# Side-chain substitutions in a minibinder against a bdelloid TLDc protein

A phenylalanine lies exposed on a strand near the C-terminal end of the target sequence, which comes from a TLDc domain-containing protein of Bdelloidea. It belongs to a largely hydrophobic surface bordered by acidic residues and lysines. All structures and outcomes here are computed, not measured.

Target: MTIIKSAKKFIFGGCTSVSWSLDCGPKKDTQVFLFTLTNPHNIPPTKYPINPAKTLNAVYHFYAHGPNFGDNADIYVTTNSNKTDQFPRSFTKFPISYMDTTGQGDKTFTGERDFTTCDIEVFKLAN

Starting binder, 65 residues: NRERRRERRAFLREQPGDLNSGDPEVSLRILDTIVRMLAENYGMSPEEADARGRELYLALARLMQ

Here is the predicted structure of the unmutated complex.
Amino acid sequence: MTIIKSAKKFIFGGCTSVSWSLDCGPKKDTQVFLFTLTNPHNIPPTKYPINPAKTLNAVYHFYAHGPNFGDNADIYVTTNSNKTDQFPRSFTKFPISYMDTTGQGDKTFTGERDFTTCDIEVFKLAN
Amino acid sequence: NRERRRERRAFLREQPGDLNSGDPEVSLRILDTIVRMLAENYGMSPEEADARGRELYLALARLMQ
Repeated sequence: MTIIKSAKKFIFGGCTSVSWSLDCGPKKDTQVFLFTLTNPHNIPPTKYPINPAKTLNAVYHFYAHGPNFGDNADIYVTTNSNKTDQFPRSFTKFPISYMDTTGQGDKTFTGERDFTTCDIEVFKLAN
Repeated sequence: NRERRRERRAFLREQPGDLNSGDPEVSLRILDTIVRMLAENYGMSPEEADARGRELYLALARLMQ
């Protein structure tokens, strides 16, 4: 499970059954979902499940990057996303691999396509 | 505050089944993380952040089912 806090104070993330590894590349997951806990739309906590037709690129492992969900990408977190300079920022192109159940599109998590993170925590769940 | 952390442990112990796969330490770390994120970002009092954090934790746990 990954929990992300954006610089604009929104709390969201993703829950995958695939353990994060140093083995770069796409990983299949049929049970993965994204979620919002707090969001700019005052929607209650919501689950955004993987599209069953798009499970082959559910998560992406990058050695030098934070968690990535979806094919290029529903959520992409960079290691330097807490900076406001010219480095690549974290972004969301949701929905790509995950289902948009609320209709907010790429505004779902932060209200913007590009965002800065101020905290990222990764938890290993048993099972 | 140590007292709030003990209260969060007790809260988690009272929940039906371990909603976070039977590891009470991981469950507590998740709850504490949500509470911290709320307190730092939303200008909540410690009491408000704790109460809201418990609600969000339960909501997240239900989404995992």

The phenylalanine is target Phe123, and binder helix 2 meets it with Arg29, Ile30 and Thr33. Further along that helix, Arg36 pairs with target Asp119 and Glu121, while Met37 lies against target Ile3, Lys5, Ile11 and Asp119. Binder helix 3 covers target Met1, Phe33, Phe35, Leu37 and the stretch from Pro45 to Lys47. Every substitution below is in the binder and is made on the best design so far.

1. With p.Asn20Phe + p.Asp23Ser + p.Met64Ala, the design ranks level with the start. The new Phe20 ring reaches target Met1, whereas the shortened Ala64 loses that residue and keeps target Phe33. Position 23 makes no steady contact. One hydrophobic contact may be compensating for another, and nothing is carried forward.

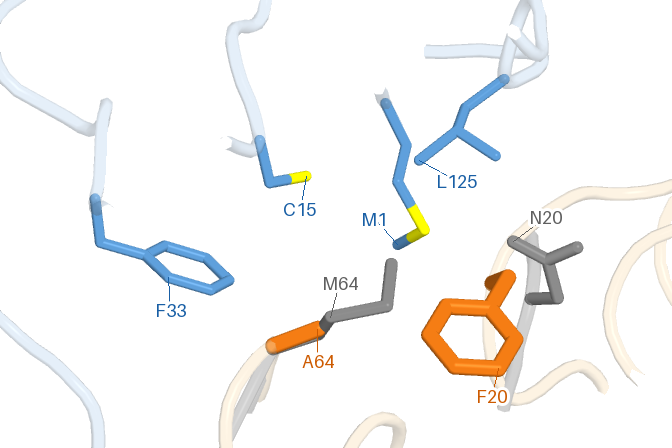
Binder p.Met64Ala and p.Asn20Phe, with old side chains in gray, new ones in orange, and target Met1, Cys15, Phe33 and Leu125 in blue. Here and below, any dashes link polar atoms that lie close in one sampled model; the description keeps to bonds found in a majority of the models.

2. The set p.Arg5Glu + p.Gln15Leu + p.Asn20Pro brings no appreciable predicted change. Pro20 gains a backbone hydrogen bond with target Ala126, while positions 5 and 15 stay outside the interface. The added bond brings no evident benefit in this combination, so the start is kept.

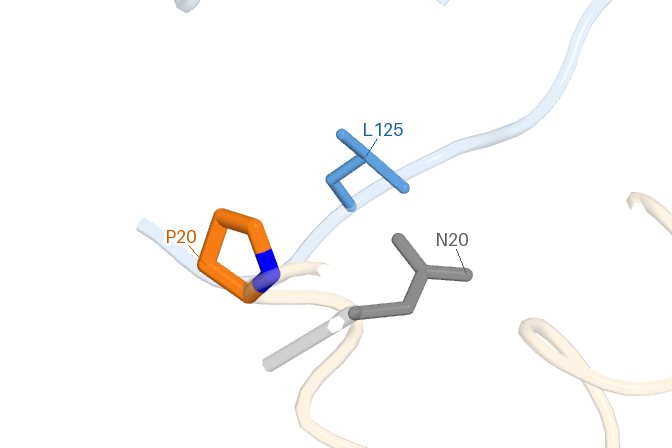
Binder p.Asn20Pro beside target Leu125.

3. Combining p.Ile30Lys + p.Met37Glu + p.Ala59Glu gives a large predicted loss. The binder can no longer be placed reliably, so only the old contacts offer an explanation. Ile30 lay on target Phe123, Met37 between target isoleucines and Asp119, and Ala59 on target Pro45. Burying charges there is probably costly, and Glu37 could also be repelled by the aspartate.

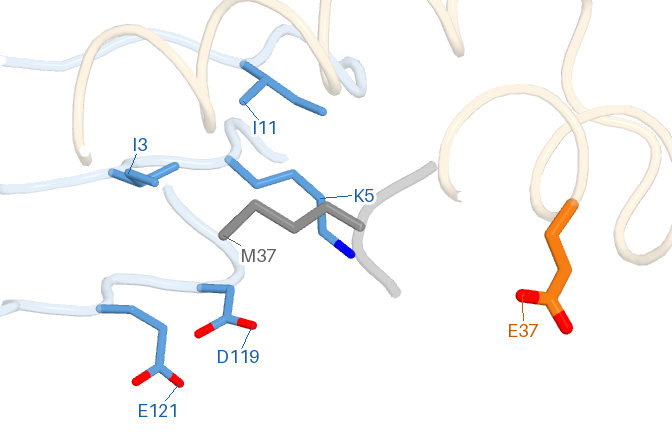
Binder p.Met37Glu, overlaid on the earlier pose, with target Ile3, Ile11 and Asp119.

4. The design carrying p.Ser21Asp + p.Leu60Asn + p.Met64Pro ranks far lower, and its docking is uncertain. Leu60 had covered target Met1, Phe35 and Leu37, a nonpolar patch that offers an asparagine amide little in exchange for its water. Proline at 64 may also disturb the end of helix 3. Neither effect can be separated from the new charge at 21.

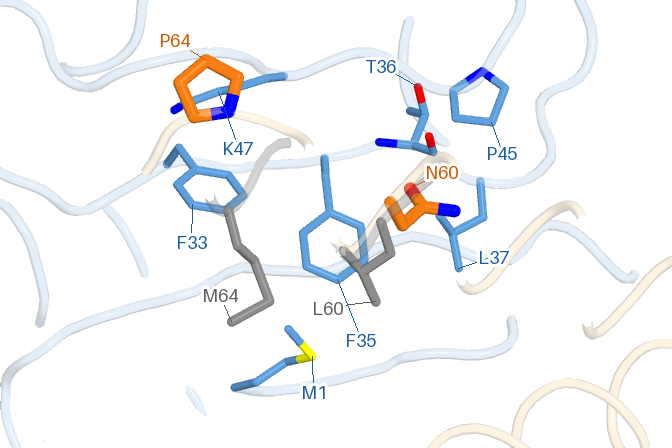
Binder p.Leu60Asn and p.Met64Pro, overlaid on the earlier pose, with target Met1, Phe33, Phe35 and Leu37.

5. Together, p.Ile30Asp + p.Met37Leu + p.Leu63Glu are expected to reduce affinity sharply. No dependable arrangement of the complex emerges. Carboxylates replace the hydrophobic side chains that met target Phe123 and target Thr46 and Lys47, which is a plausible cause. In such company, the more conservative leucine at 37 cannot be judged.

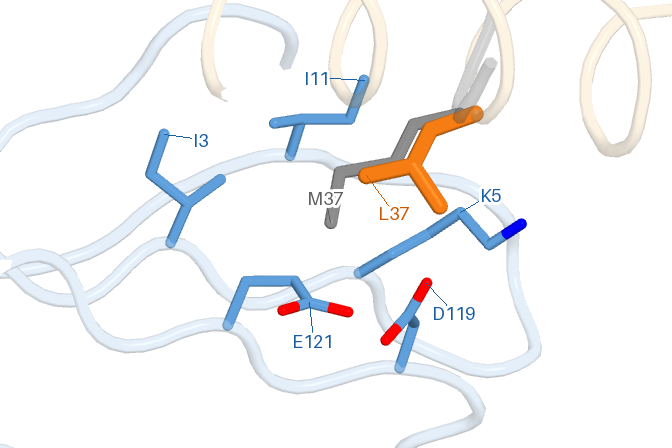
Binder p.Met37Leu, overlaid on the earlier pose, with target Ile3, Lys5 and Ile11.

6. After p.Ser21Val + p.Leu56Ala + p.Leu63Met, the ranking is essentially unchanged. Met63 keeps leucine's contacts, including the backbone hydrogen bond to target Lys47, and extends to target Phe33, Phe35 and Pro45. Binder Met64 picks up target Leu125. Ala56 still meets target Leu37, but binder Leu60 no longer does, and Val21 leaves target Ala126. These shifts may cancel, and the start remains the best design so far.

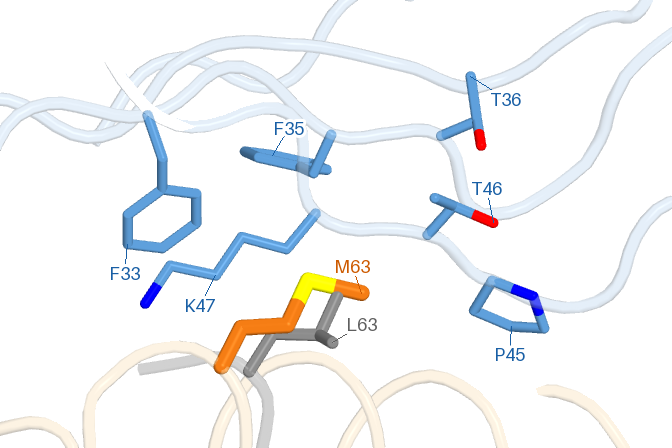
Binder p.Leu63Met with target Phe33, Phe35, Pro45 and Lys47.

7. For p.Arg36Leu + p.Met37Glu + p.Leu60Lys, the predicted loss is large, with no trustworthy binding position. Leucine cannot form the salt bridges that Arg36 made with target Asp119 and Glu121, and Glu37 would add negative charge beside them. Lys60 would bring a charge onto the hydrophobic patch around target Phe35. Any of these could contribute.

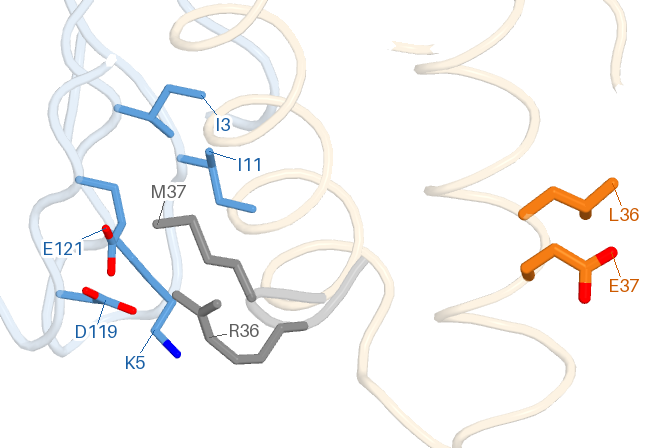
Binder p.Met37Glu and p.Arg36Leu, overlaid on the earlier pose, with target Ile11, Asp119 and Glu121.

8. Introducing p.Ser21Tyr + p.Val26Phe + p.Met37Ala makes the design rank lower. Both rings find partners: Tyr21 rests on target Met1, and Phe26 lies against target Phe123, Lys124 and Leu125, which valine only grazed. Ala37, however, keeps target Lys5 and Ile11 while losing Ile3 and Asp119. Although binder Thr33 now reaches target Ile3, the space left by methionine probably outweighs the added packing.

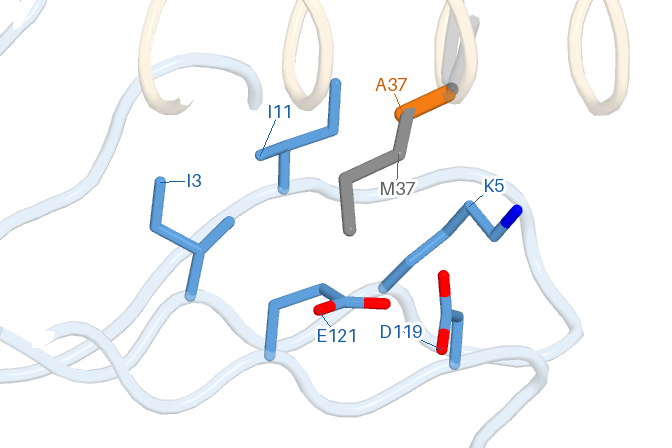
Binder p.Met37Ala with target Ile3, Lys5, Ile11 and Asp119.

9. With p.Val26Gly + p.Met37Glu + p.Leu60Phe, the design ranks far below the start. Its placement is unreliable, as in the earlier designs with glutamate at 37, consistent with a poor fit for an acid near target Ile11 and Asp119. Glycine may also loosen helix 2, and the role of the ring at 60 is unresolved.

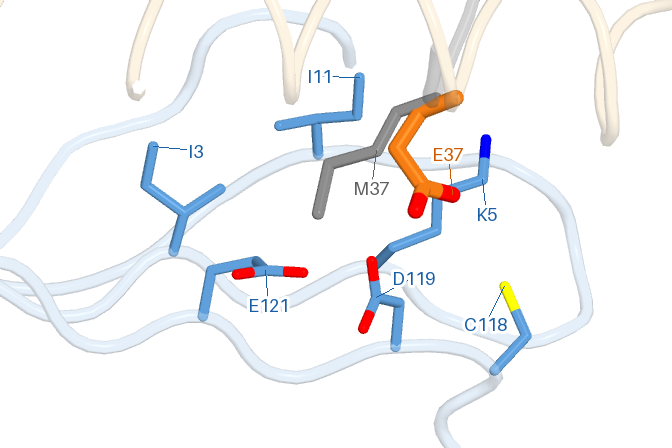
Binder p.Met37Glu with target Ile3, Ile11, Asp119 and Glu121.

10. The combination p.Pro24Leu + p.Tyr42Glu + p.Leu63Met ranks about even with the start and is set aside. Met63 again spreads to target Phe33, Phe35 and Pro45, and binder Leu60 again loses target Leu37. Glu42 only brushes target Lys9, where tyrosine had packed, so the opposite charges yield no salt bridge. Position 24 has no lasting contact.

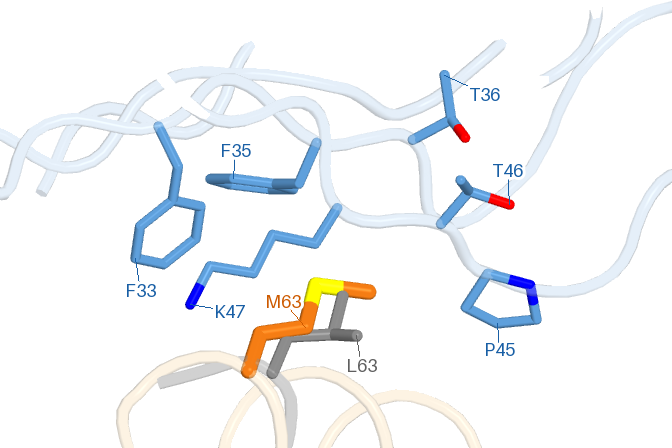
Binder p.Leu63Met beside target Phe33, Phe35 and Pro45.

11. The substitutions p.Ser21Gln + p.Met44Val + p.Leu63Met give a predicted gain. Met63 makes its broader contact with target Phe33, Phe35 and Pro45, and binder Met64 adds target Leu125. Gln21 only skims target Ala126, and Val44 has no steady partner. Binder Glu40 loses its salt bridge to target Lys5, and Leu60 its contact with target Leu37. Since Met63 packed similarly in designs 6 and 10, the contacts do not fully explain the gain. All three substitutions are carried forward in the new best design so far.

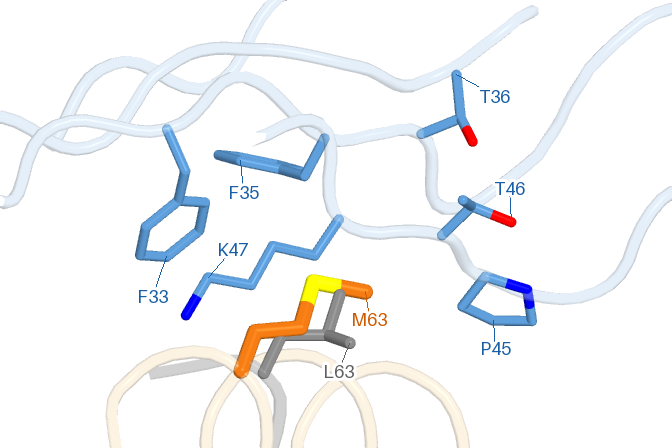
Binder p.Leu63Met among target Phe33, Phe35, Thr46 and Lys47.

12. Adding p.Leu12Val + p.Glu48Gln + p.Met64Ala leaves the ranking about where it was. Ala64 retains target Phe33 but gives up target Met1 and Leu125, and the other two positions lie outside the interface. This suggests that a long side chain at 64 is dispensable. Design 11 stays in place.

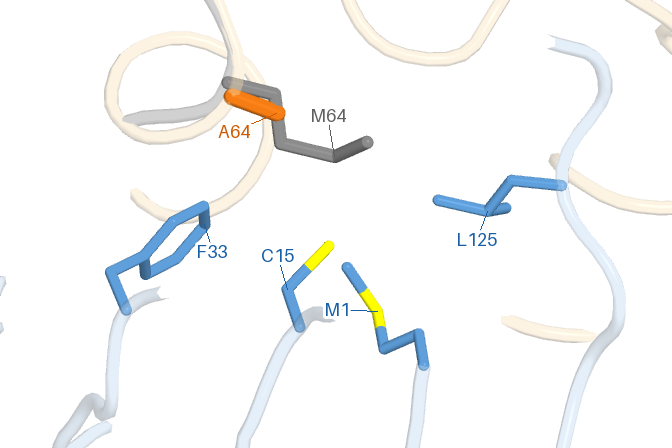
Binder p.Met64Ala with target Met1, Phe33 and Leu125.

13. The set p.Leu38Tyr + p.Asn41Ser + p.Leu60Phe is expected to reduce affinity. Tyr38 meets target Thr38 in place of Ile11, and Ser41 trades a hydrogen bond to target Lys5 for one to the backbone of target Lys9. Binder Met37 also loses its backbone bond to target Lys5. Phe60 adds target Phe33, while binder Met64 loses target Met1. The bulkier rings may shift the helices away from a closer fit.

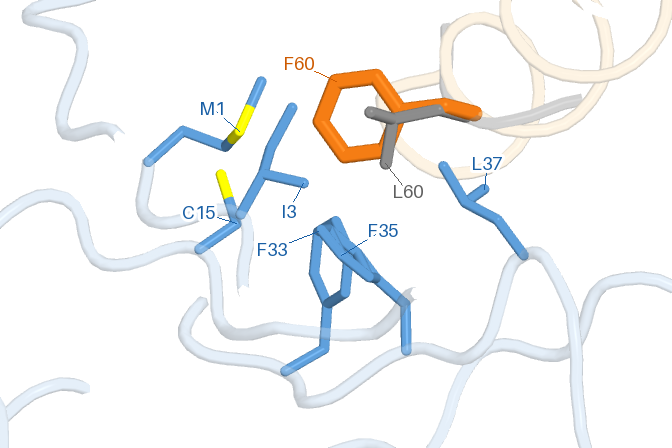
Binder p.Leu60Phe with target Met1, Phe33, Phe35 and Leu37.

14. With p.Val26Leu + p.Tyr42Pro + p.Met64Ala, the prediction holds steady against design 11, which is retained. Leu26 settles against target Phe123 and Leu125, where valine made only glancing contact. Ala64 again loses target Met1 and Leu125, and position 42 has no stable contact before or after. Any benefit of the longer side chain at 26 is either small or offset.

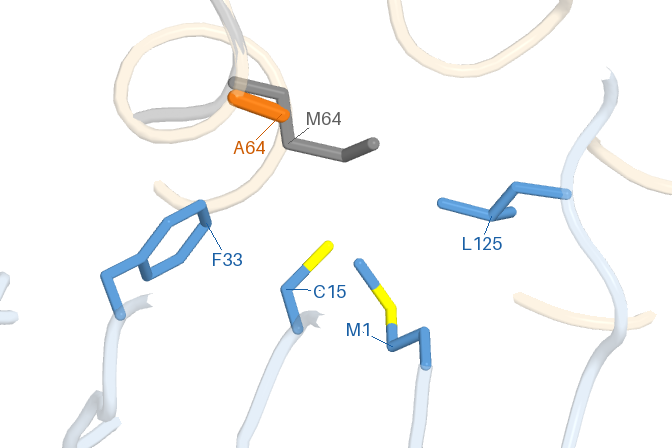
Binder p.Met64Ala near target Met1, Cys15, Phe33 and Leu125.

15. The design with p.Asp18Phe + p.Asn20Phe + p.Val26Leu ranks higher and becomes the best design so far. Phe20 gains target Met1 and Leu26 rests on target Phe123, while Phe18 finds no steady partner. Binder Gln21 now hydrogen-bonds to the backbone of target Ala126 and Leu60 regains target Leu37, although Met64 releases target Met1 and Leu125. Phe20 and Leu26 each appeared earlier without a gain, both times with Ala64. Together they may seat the loop better, but no single substitution can be credited.

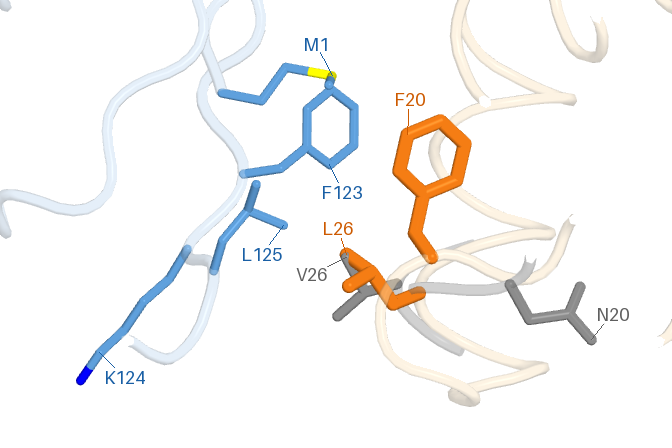
Binder p.Val26Leu and p.Asn20Phe with target Met1, Phe123, Lys124 and Leu125.

16. Applying p.Leu38Asn + p.Arg52Asn + p.Leu60Ile produces a predicted loss relative to design 15. Asn38 still touches target Ile11, but now sets a polar amide against hydrocarbon. Ile60, branched closer to the backbone than leucine, keeps target Met1 and Phe35 and misses Leu37. Position 52 is outside the interface. Poorer hydrophobic fit is a likely cause, despite a restored salt bridge from binder Glu40 to target Lys5.

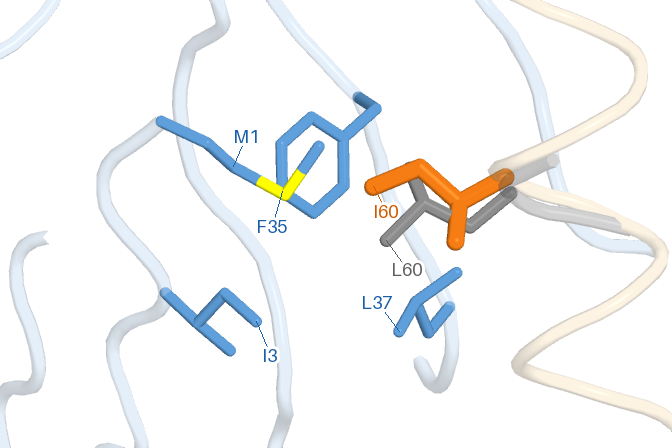
Binder p.Leu60Ile with target Met1, Ile3, Phe35 and Leu37.

17. With p.Leu38His + p.Arg52Met + p.Leu60Ile, the design ranks lower than design 15. His38 hardly reaches target Ile11 and Thr38, Ile60 again misses target Leu37, and Met52 makes no steady contact. As in design 16, binder Ile34, Met37 and Glu40 gain contacts with target Ile3, Glu121 and Lys5, respectively, without rescuing the result. Both designs replace both leucines, so their separate contributions remain unknown.

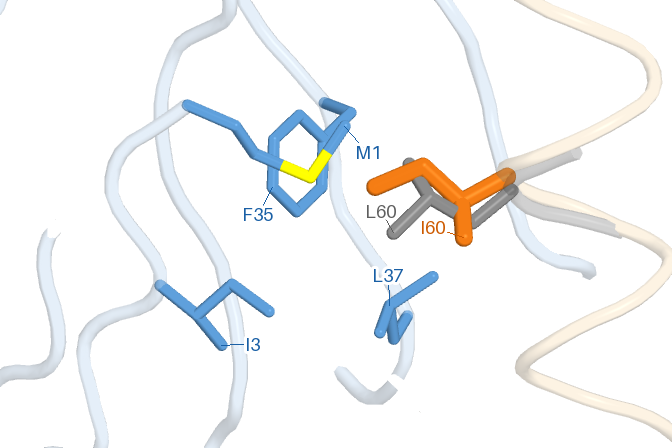
Binder p.Leu60Ile beside target Met1, Phe35 and Leu37.

Design 15 is the best overall and ranks far higher than the start, with a confidently predicted interface. It carries p.Asp18Phe + p.Asn20Phe + p.Ser21Gln + p.Val26Leu + p.Met44Val + p.Leu63Met.

Final binder: NRERRRERRAFLREQPGFLFQGDPELSLRILDTIVRMLAENYGVSPEEADARGRELYLALARMMQ

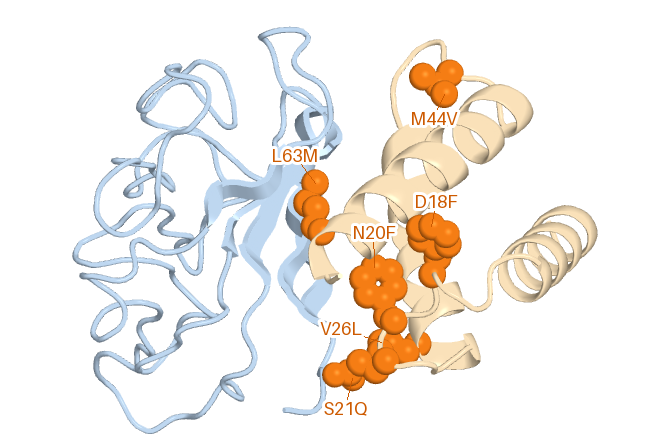
The final complex, with the target in pale blue, the binder in pale orange and side chains that differ from the start as orange spheres.

The predictions favor a binder that covers this target's strands with well-fitted nonpolar side chains. On helix 2, that means Ile30 against target Phe123, a long, flexible Met37 spanning target Ile3 and Ile11, and Leu38 on target Ile11, with Arg36 alongside to pair with target Asp119 and Glu121. On helix 3, it means Leu60 across target Met1, Phe35 and Leu37. The predicted gains come in combinations that preserve this core and extend its edges: Met63 toward target Phe33 and Phe35, Phe20 on target Met1, Leu26 on target Phe123 and a hydrogen-bonding Gln21 at target Ala126. Binder positions 42 and 64 appear more tolerant, with alanine sufficient at 64.

The predictions disfavor designs that put a charge at binder positions 30, 37 or 60, shorten Met37, or exchange Leu38 and Leu60 for polar, aromatic or differently branched side chains. Because the substitutions come in groups, these preferences are inferences, but in these designs added contacts elsewhere never make up for an altered core.